The target is a MoaD/ThiS family protein from the Asgard group of archaea, and the sequence used here may be a single domain of it. Its binding site takes in a stretch of strand, the loop that follows, one face of a helix and a second loop. The binder is a nanobody, numbered sequentially along its chain rather than by an antibody convention.

Target sequence: MNIFIHCFGQVRTITNEAKLSIDVPEGSSITQAIDIFVKKFGEELEKLLYREGKLRDFYSIQIDRNNVRNDELSDTKVEMDQTISIIPFVSGG

Starting nanobody: QVQLQESGGGLVQPGGSLRLSCAASGSDISLSILGWYRQPPGKQREWVATIFIDDGANYADSVKGRFAISRDNAKNTVYLQMNDLKPEDTAVYYCNAFRDERSSWGQGTQVTVSS

Computed backbone of the complex, before any changes:
């Protein structure tokens, strides 16, 4: 099924696209969809987004402009043609 | 190219059980995300279950707690254990393999739940 990834900051620099389309299996959680996206772009994106196999906690995740709590990402399914936004949250600068 | 072949379908009474198998050839399923879908008579194909490379599994609400997806990488086979079967589970069941943004489909196996 098709979904979109909306990329910001250094993520956007790696993808060379602000918004891109990827295919994921039906039944994917947000975490699983992000894993598929990371594998598409390789180690540079993995190091940017992940620490010890987990999404770094200074990224805010939205699905269709609705915030999803980081502790709910694995339990939230993505539906066809939804947009996952990966937003760097710069705290204290 | 992965080739998928489902088996294990049949006629079963309500409350019964079946185990579907999907044998893969031409590619190693350990590198694939695997799924089961079904097409009820006169309806569109619907998602049933998905198993990820790390063996995490997700289920449609209608089958959660009754169906279990599993895989045996050594046999290159994915399974669907179906328990407490109901007439609404009657469908052609399809195996799916997802790798590198591409899906491969089997030809399906008929499951009929009838008294």
């Amino acid at each position: 099924m098709n979904i979109f990834i909306h990329c910001f900051g250094q993520v956007r620099t790696i993808t060379n696209e602000a918004k891109l389309s990827i295919d994921v299996p039906e039944g994917s959680s947000i975490t699983q969809a992000i894993d598929i996206f990371v594998k598409k772009f390789g180690e540079e994106l993995e190091k940017l987004l992940y620490r010890e196999g987990k999404l770094r906690d200074f990224y805010s995740i939205q699905i269709d402009r609705n915030n999803v709590r980081n502790d709910e990402l694995s339990d939230t399914k993505v539906e066809m043609d939804q947009t996952i936004s990966i937003i760097p949250f710069v705290s204290g600068g | 190219q992965v080739q998928l072949q489902e088996s294990g379908g049949g006629l079963v009474q309500p409350g019964g059980s079946l185990r579907l198998s999907c044998a893969a050839s031409g590619s190693d399923i350990s590198l694939s995300i695997l799924g089961w879908y079904r097409q009820p008579p006169g309806k569109q194909r619907e998602w049933v279950a998905t198993i990820f490379i790390d063996d995490g599994a997700n289920y449609a609400d209608s089958v959660k707690g009754r169906f279990a997806i599993s895989r045996d990488n050594a046999k290159n086979t994915v399974y669907l254990q179906m328990n407490d079967l109901k007439p609404e589970d009657t469908a052609v069941y399809y195996c799916n393999a997802f790798r590198d943004e591409r899906s491969s489909w089997g030809q399906g196996t008929q499951v009929t739940v009838s008294s």

In the starting model, the target's loop from P25 to S28 lies against the nanobody's framework and CDR2. The target's strand residues D23 and V24 meet CDR3, while Q32, I36 and K40 on the helix and K77 in the second loop border the site. All structures and outcomes here are computed, not measured: each effect comes from comparing predicted complexes.

With T50N, in CDR2, the nanobody is expected to bind more tightly than the starting design. Threonine and asparagine both form a hydrogen bond to the backbone of the target's E26. The difference appears nearby, where the nanobody's F52 gains contact with the target's P25 and I36. The amide may keep the backbone bond in a geometry that lets this ring settle better. T50N is carried forward.

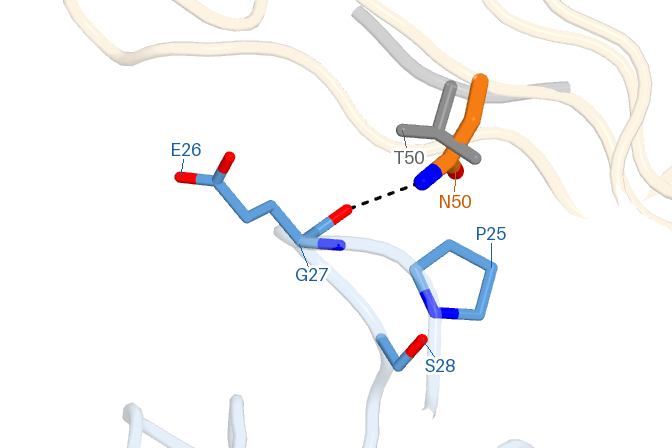
T50N beside the target's P25, E26, G27 and S28, with the old side chain in gray, the new one in orange and target residues in blue. These views use one predicted model apiece and draw its polar contacts as dashes; a bond that most other predictions lack is treated as absent in the text.

Y59I, also in CDR2, probably leaves the nanobody binding about as tightly as the best design so far. Tyrosine 59 forms a hydrogen bond to the target's K77 through its backbone, whereas isoleucine hardly reaches that lysine. Neither the bond nor the ring seems to contribute much. The nanobody keeps Y59.

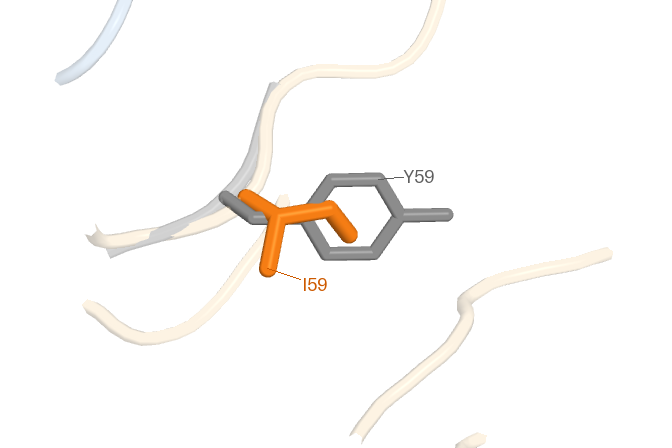
Y59I, with no target residue near enough to be drawn.

The substitution F98W, in CDR3, has the predicted effect of tightening the hold on the target. Phenylalanine rests against the target's D23, V24 and P25. Tryptophan keeps V24 and P25, extends to I36, which the nanobody's I33 gives up, and forms a hydrogen bond with D23. An indole offers both a broad nonpolar face and an NH donor, which plausibly suits a hydrophobic patch with an acid at its edge. W98 joins N50 in the best design so far.

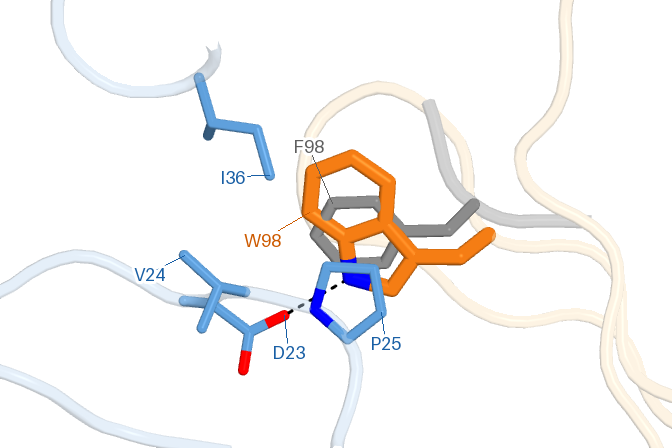
F98W with the target's D23, V24, P25 and I36.

The E101D variant, in CDR3, is predicted to perform worse than the best design so far. Glutamate lies along the target's D23, bonds to its backbone and forms a salt bridge with K40. Aspartate keeps the salt bridge but loses the backbone bond, and its charge sits close to the like charge of D23. The nanobody's W98 also loses contact with the target's V24. Glutamate's extra methylene appears to matter, and E101 stays.

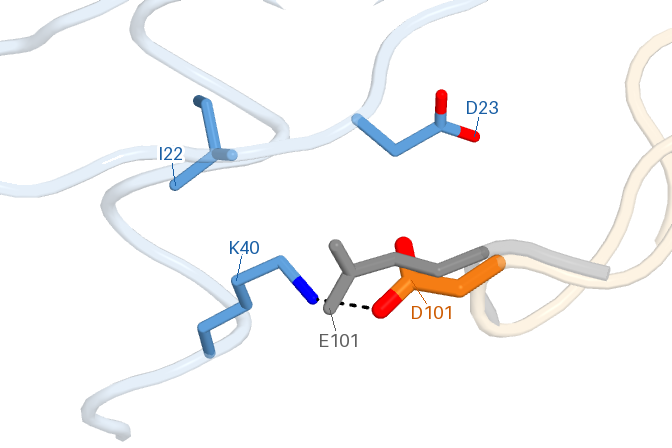
E101D with the target's I22, D23 and K40.

For N58H, in CDR2, the computed result is much weaker binding. Asparagine sits against the target's G27 and forms a hydrogen bond with Q32. With histidine the nanobody adopts a different pose, in which residue 58 meets the target's T31, D35, Y50 and G53. The ring may be too bulky for the original position, and its new hydrogen bonds evidently do not compensate. N58 is retained.

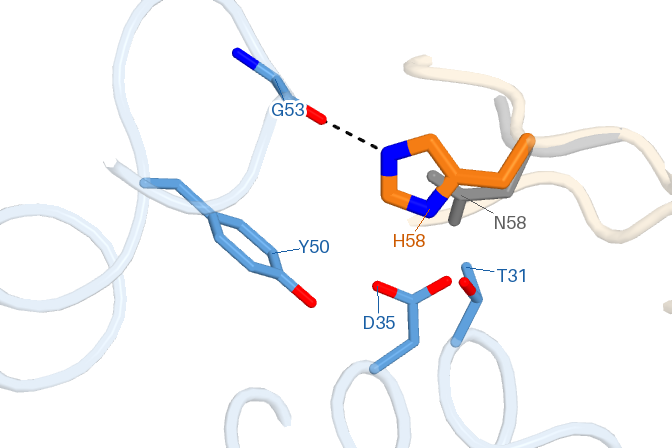
N58H with the target's T31, D35, Y50 and G53, the two designs superimposed.

With W98M, the nanobody is expected to bind far less tightly. The model no longer places it reliably on the target, so no new contacts can be read. Methionine is hydrophobic, but it has neither a flat ring to cover the target's V24, P25 and I36 nor a donor for D23. Since phenylalanine also supports a defined complex, the ring seems to be the more basic requirement. W98 stays.

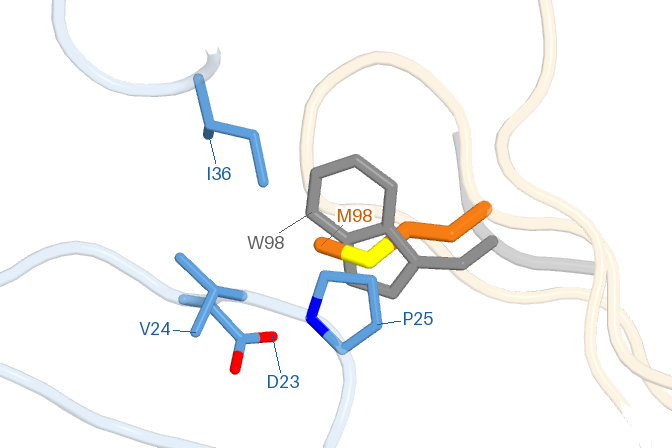
W98M with the target's D23, V24, P25 and I36.

F52Y, in CDR2, probably leaves the nanobody binding less tightly. Phenylalanine touches the target's P25, S28 and Q32. Tyrosine keeps Q32 and forms a hydrogen bond with S28, but loses P25. Satisfying the hydroxyl may draw the ring away from the proline, so an added hydrogen bond need not be a net gain. F52 is kept.

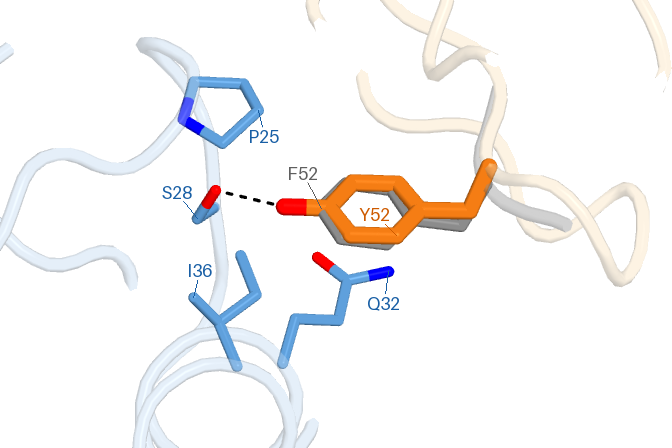
F52Y with the target's P25, S28, Q32 and I36.

Made together, I33V in CDR1 and I53P in CDR2 give a predicted tightening of the hold. Valine touches the target's P25 just as isoleucine does, and residue 53 has no lasting contact with the target in either form. The nanobody's F52 loses contact with the target's S28. These contacts do not explain the gain, and this variant alone cannot assign it to either substitution. Both are carried forward.

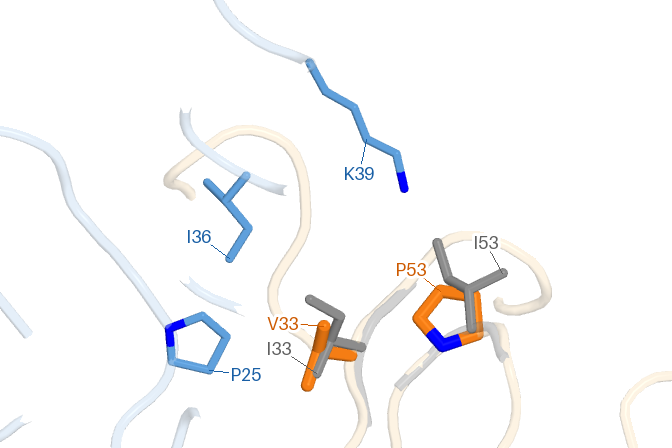
I33V and I53P with the target's P25, I36 and K39.

The S103N variant, in CDR3, is predicted to perform on par with the best design so far. Neither serine nor asparagine makes a persistent contact with the target, which probably explains the tolerance. The nanobody's E101 loses its bond to the backbone of the target's D23 without evident cost, so that bond alone may not account for glutamate's advantage over aspartate. S103 remains.

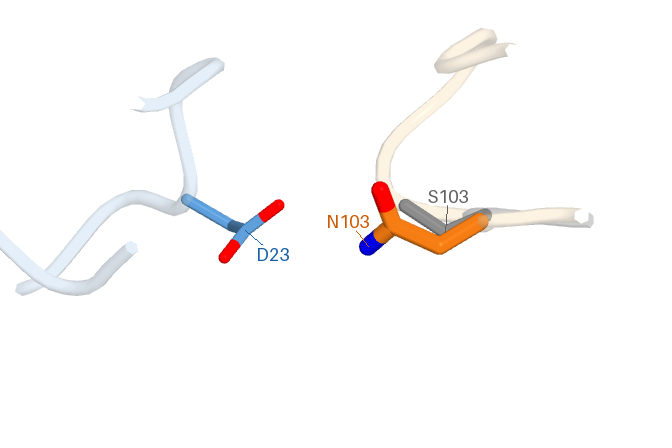
S103N with the target's D23.

For N50S combined with F52G, the computed binding is much weaker, and no dependable arrangement of the complex emerges. Serine shortens the side chain that bonds to the backbone of the target's E26, while glycine removes the ring that covers P25 and Q32. Either loss could be responsible. Neither substitution is kept.

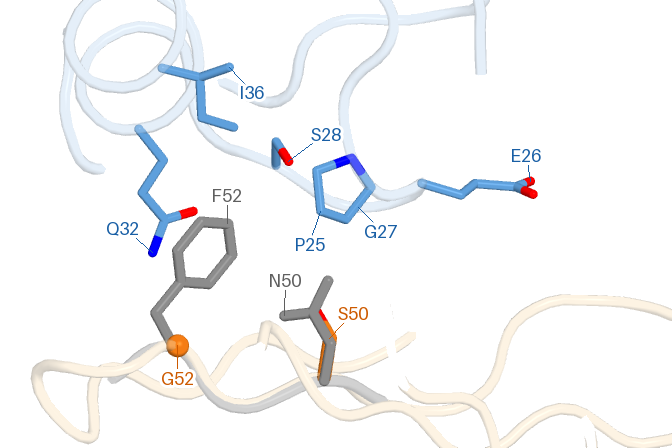
N50S and F52G with the target's P25 to S28, Q32 and I36, the two designs superimposed.

With V33I, which restores the starting residue but leaves P53 in place, the nanobody is expected to bind less tightly. Both side chains touch the target's P25, but with isoleucine the nanobody's F52 trades P25 for I36. The extra carbon may crowd the ring off the proline. Valine thus appears to help in its own right, while the contribution of P53 remains unresolved. V33 stays.

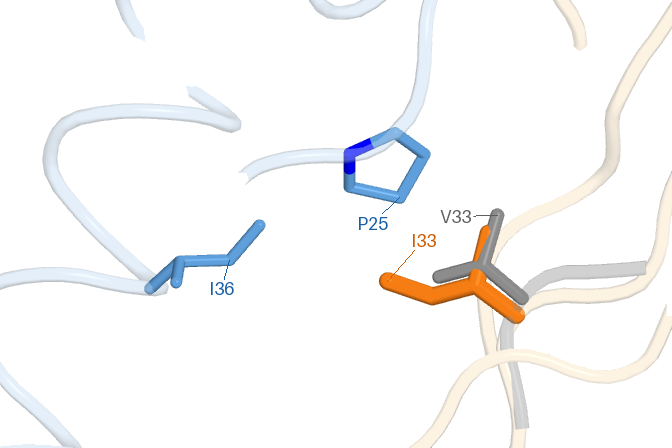
V33I with the target's P25 and I36.

W98F together with E101G probably leaves the nanobody binding less tightly. Phenylalanine keeps the target's D23, V24 and P25 but loses I36 and the hydrogen bond to D23. Glycine has no salt bridge to K40 and only grazes D23. Farther away, the nanobody's W47 and D61 lose their contacts with the target's K77. The result agrees with the earlier preference for tryptophan, although the two effects cannot be separated. W98 and E101 are retained.

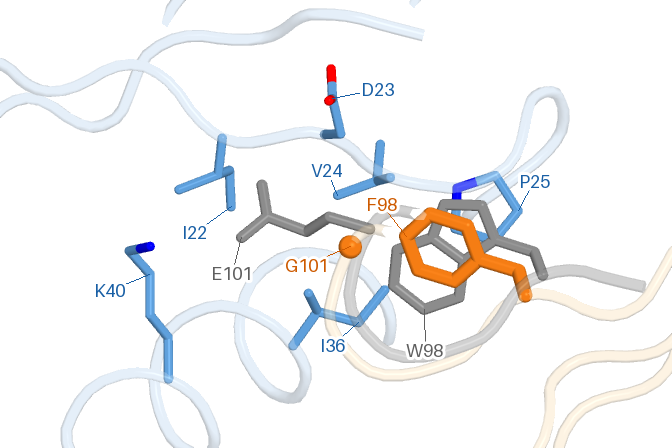
W98F and E101G with the target's I22 to P25, I36 and K40.

The substitution N58S has the predicted effect of greatly loosening the hold. Serine scarcely reaches the target's G27 and Q32, so both the close fit and the hydrogen bond of asparagine are lost. Taken with histidine, this suggests that polarity is not enough and that the side chain also needs a particular length and shape. N58 stays.

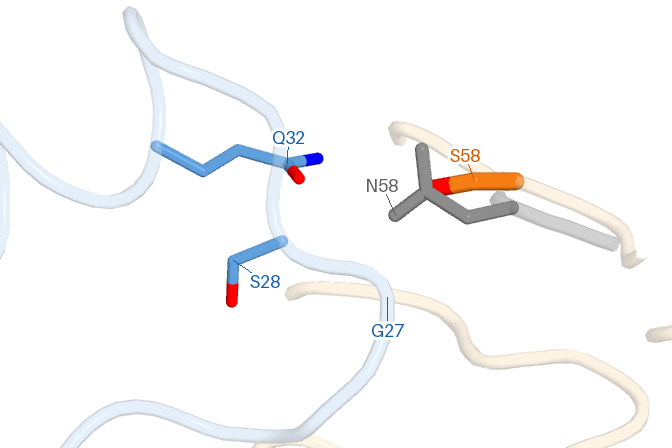
N58S with the target's G27, S28 and Q32.

The variant combining N50Y and E101Y is predicted to perform far worse than the best design so far, and its position on the target is uncertain. One tyrosine replaces the small amide that bonds to the backbone of the target's E26, and the other removes the charge that pairs with K40. Crowding and the lost salt bridge are both possible causes. Neither substitution is adopted.

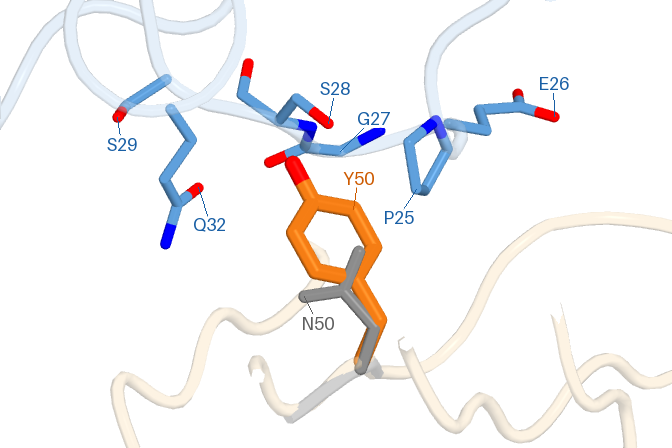
N50Y with the target's P25 to S29 and Q32, the two designs superimposed.

For N50M, the computed binding is much weaker. Methionine lies against the target's P25, G27 and S28, but its side chain cannot donate a hydrogen bond to the E26 backbone. Within the nanobody, F52 shifts from the target's P25 to I36, and N58 loses contact with G27. Nonpolar contact seems a poor replacement for the bond, especially when it disturbs the neighbors. N50 is kept.

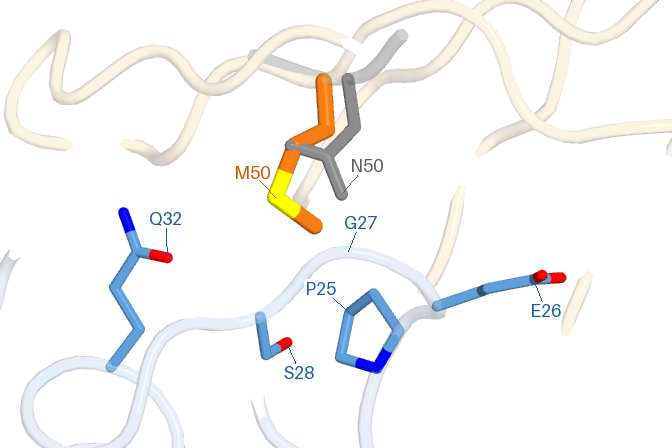
N50M with the target's P25 to S28 and Q32.

With N50K, the nanobody is expected to bind far less tightly, and the model finds no trustworthy placement for it. Lysine might seem a natural partner for the target's E26, but asparagine bonds to that residue's backbone, not its carboxylate. A long, charged side chain probably cannot fit so close to the loop. N50 remains.

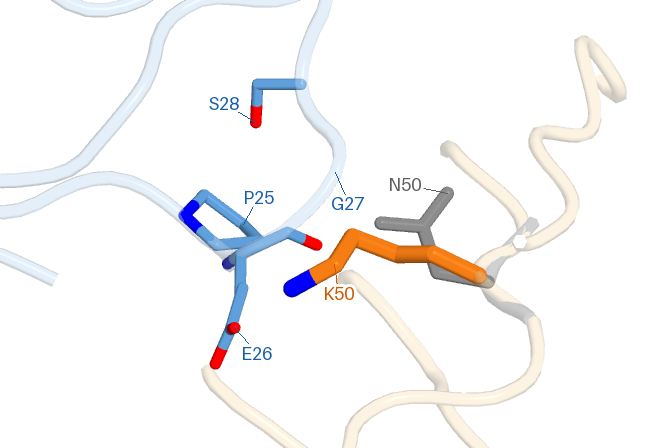
N50K with the target's P25 to S28, the two designs superimposed.

N58K together with Y59H probably leaves the nanobody binding much less tightly. The pose changes: lysine leaves the target's G27 and Q32 for a salt bridge with D35 and a bond to the G53 backbone, while histidine loses K77 and just brushes S74. The resemblance to N58H points toward position 58, though the pairing prevents a firm assignment. Neither is carried forward.

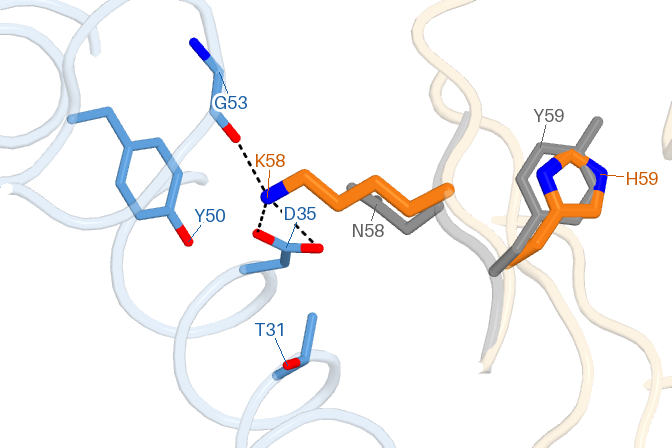
N58K and Y59H with the target's T31, D35, Y50 and G53, the two designs superimposed.

The best design overall carries I33V, T50N, I53P and F98W. It is predicted to bind far more tightly than the starting nanobody, and its interface is modelled with confidence.

Final nanobody: QVQLQESGGGLVQPGGSLRLSCAASGSDISLSVLGWYRQPPGKQREWVANIFPDDGANYADSVKGRFAISRDNAKNTVYLQMNDLKPEDTAVYYCNAWRDERSSWGQGTQVTVSS

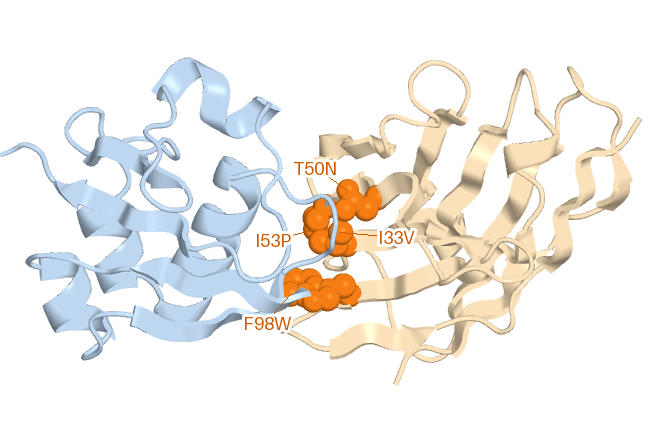
The whole final complex, with the target in pale blue, the nanobody in pale orange and the side chains that differ from the start as orange spheres.

The predictions favor a binder that fits closely around the target's P25 to G27 loop. Asparagine is preferred at nanobody position 50, where it bonds to the E26 backbone, and at 58, where it meets G27 and Q32. The framework's W47, never varied, also holds this loop. Around the target's P25, the favored side chains are a compact valine at 33, a phenylalanine without a hydroxyl at 52, and a tryptophan at 98 that also covers V24 and I36 and bonds to D23. At 101, glutamate is preferred to the shorter aspartate as the partner for the target's K40. Positions 59 and 103 tolerate the single substitutions tried, and P53 is retained without a demonstrated role.

The predictions argue against long side chains at 50, a shorter or bulkier residue at 58, and loss of the aromatic ring at 98. They also disfavor new hydrogen bonds or salt bridges that come at the expense of the fit around the target's loop.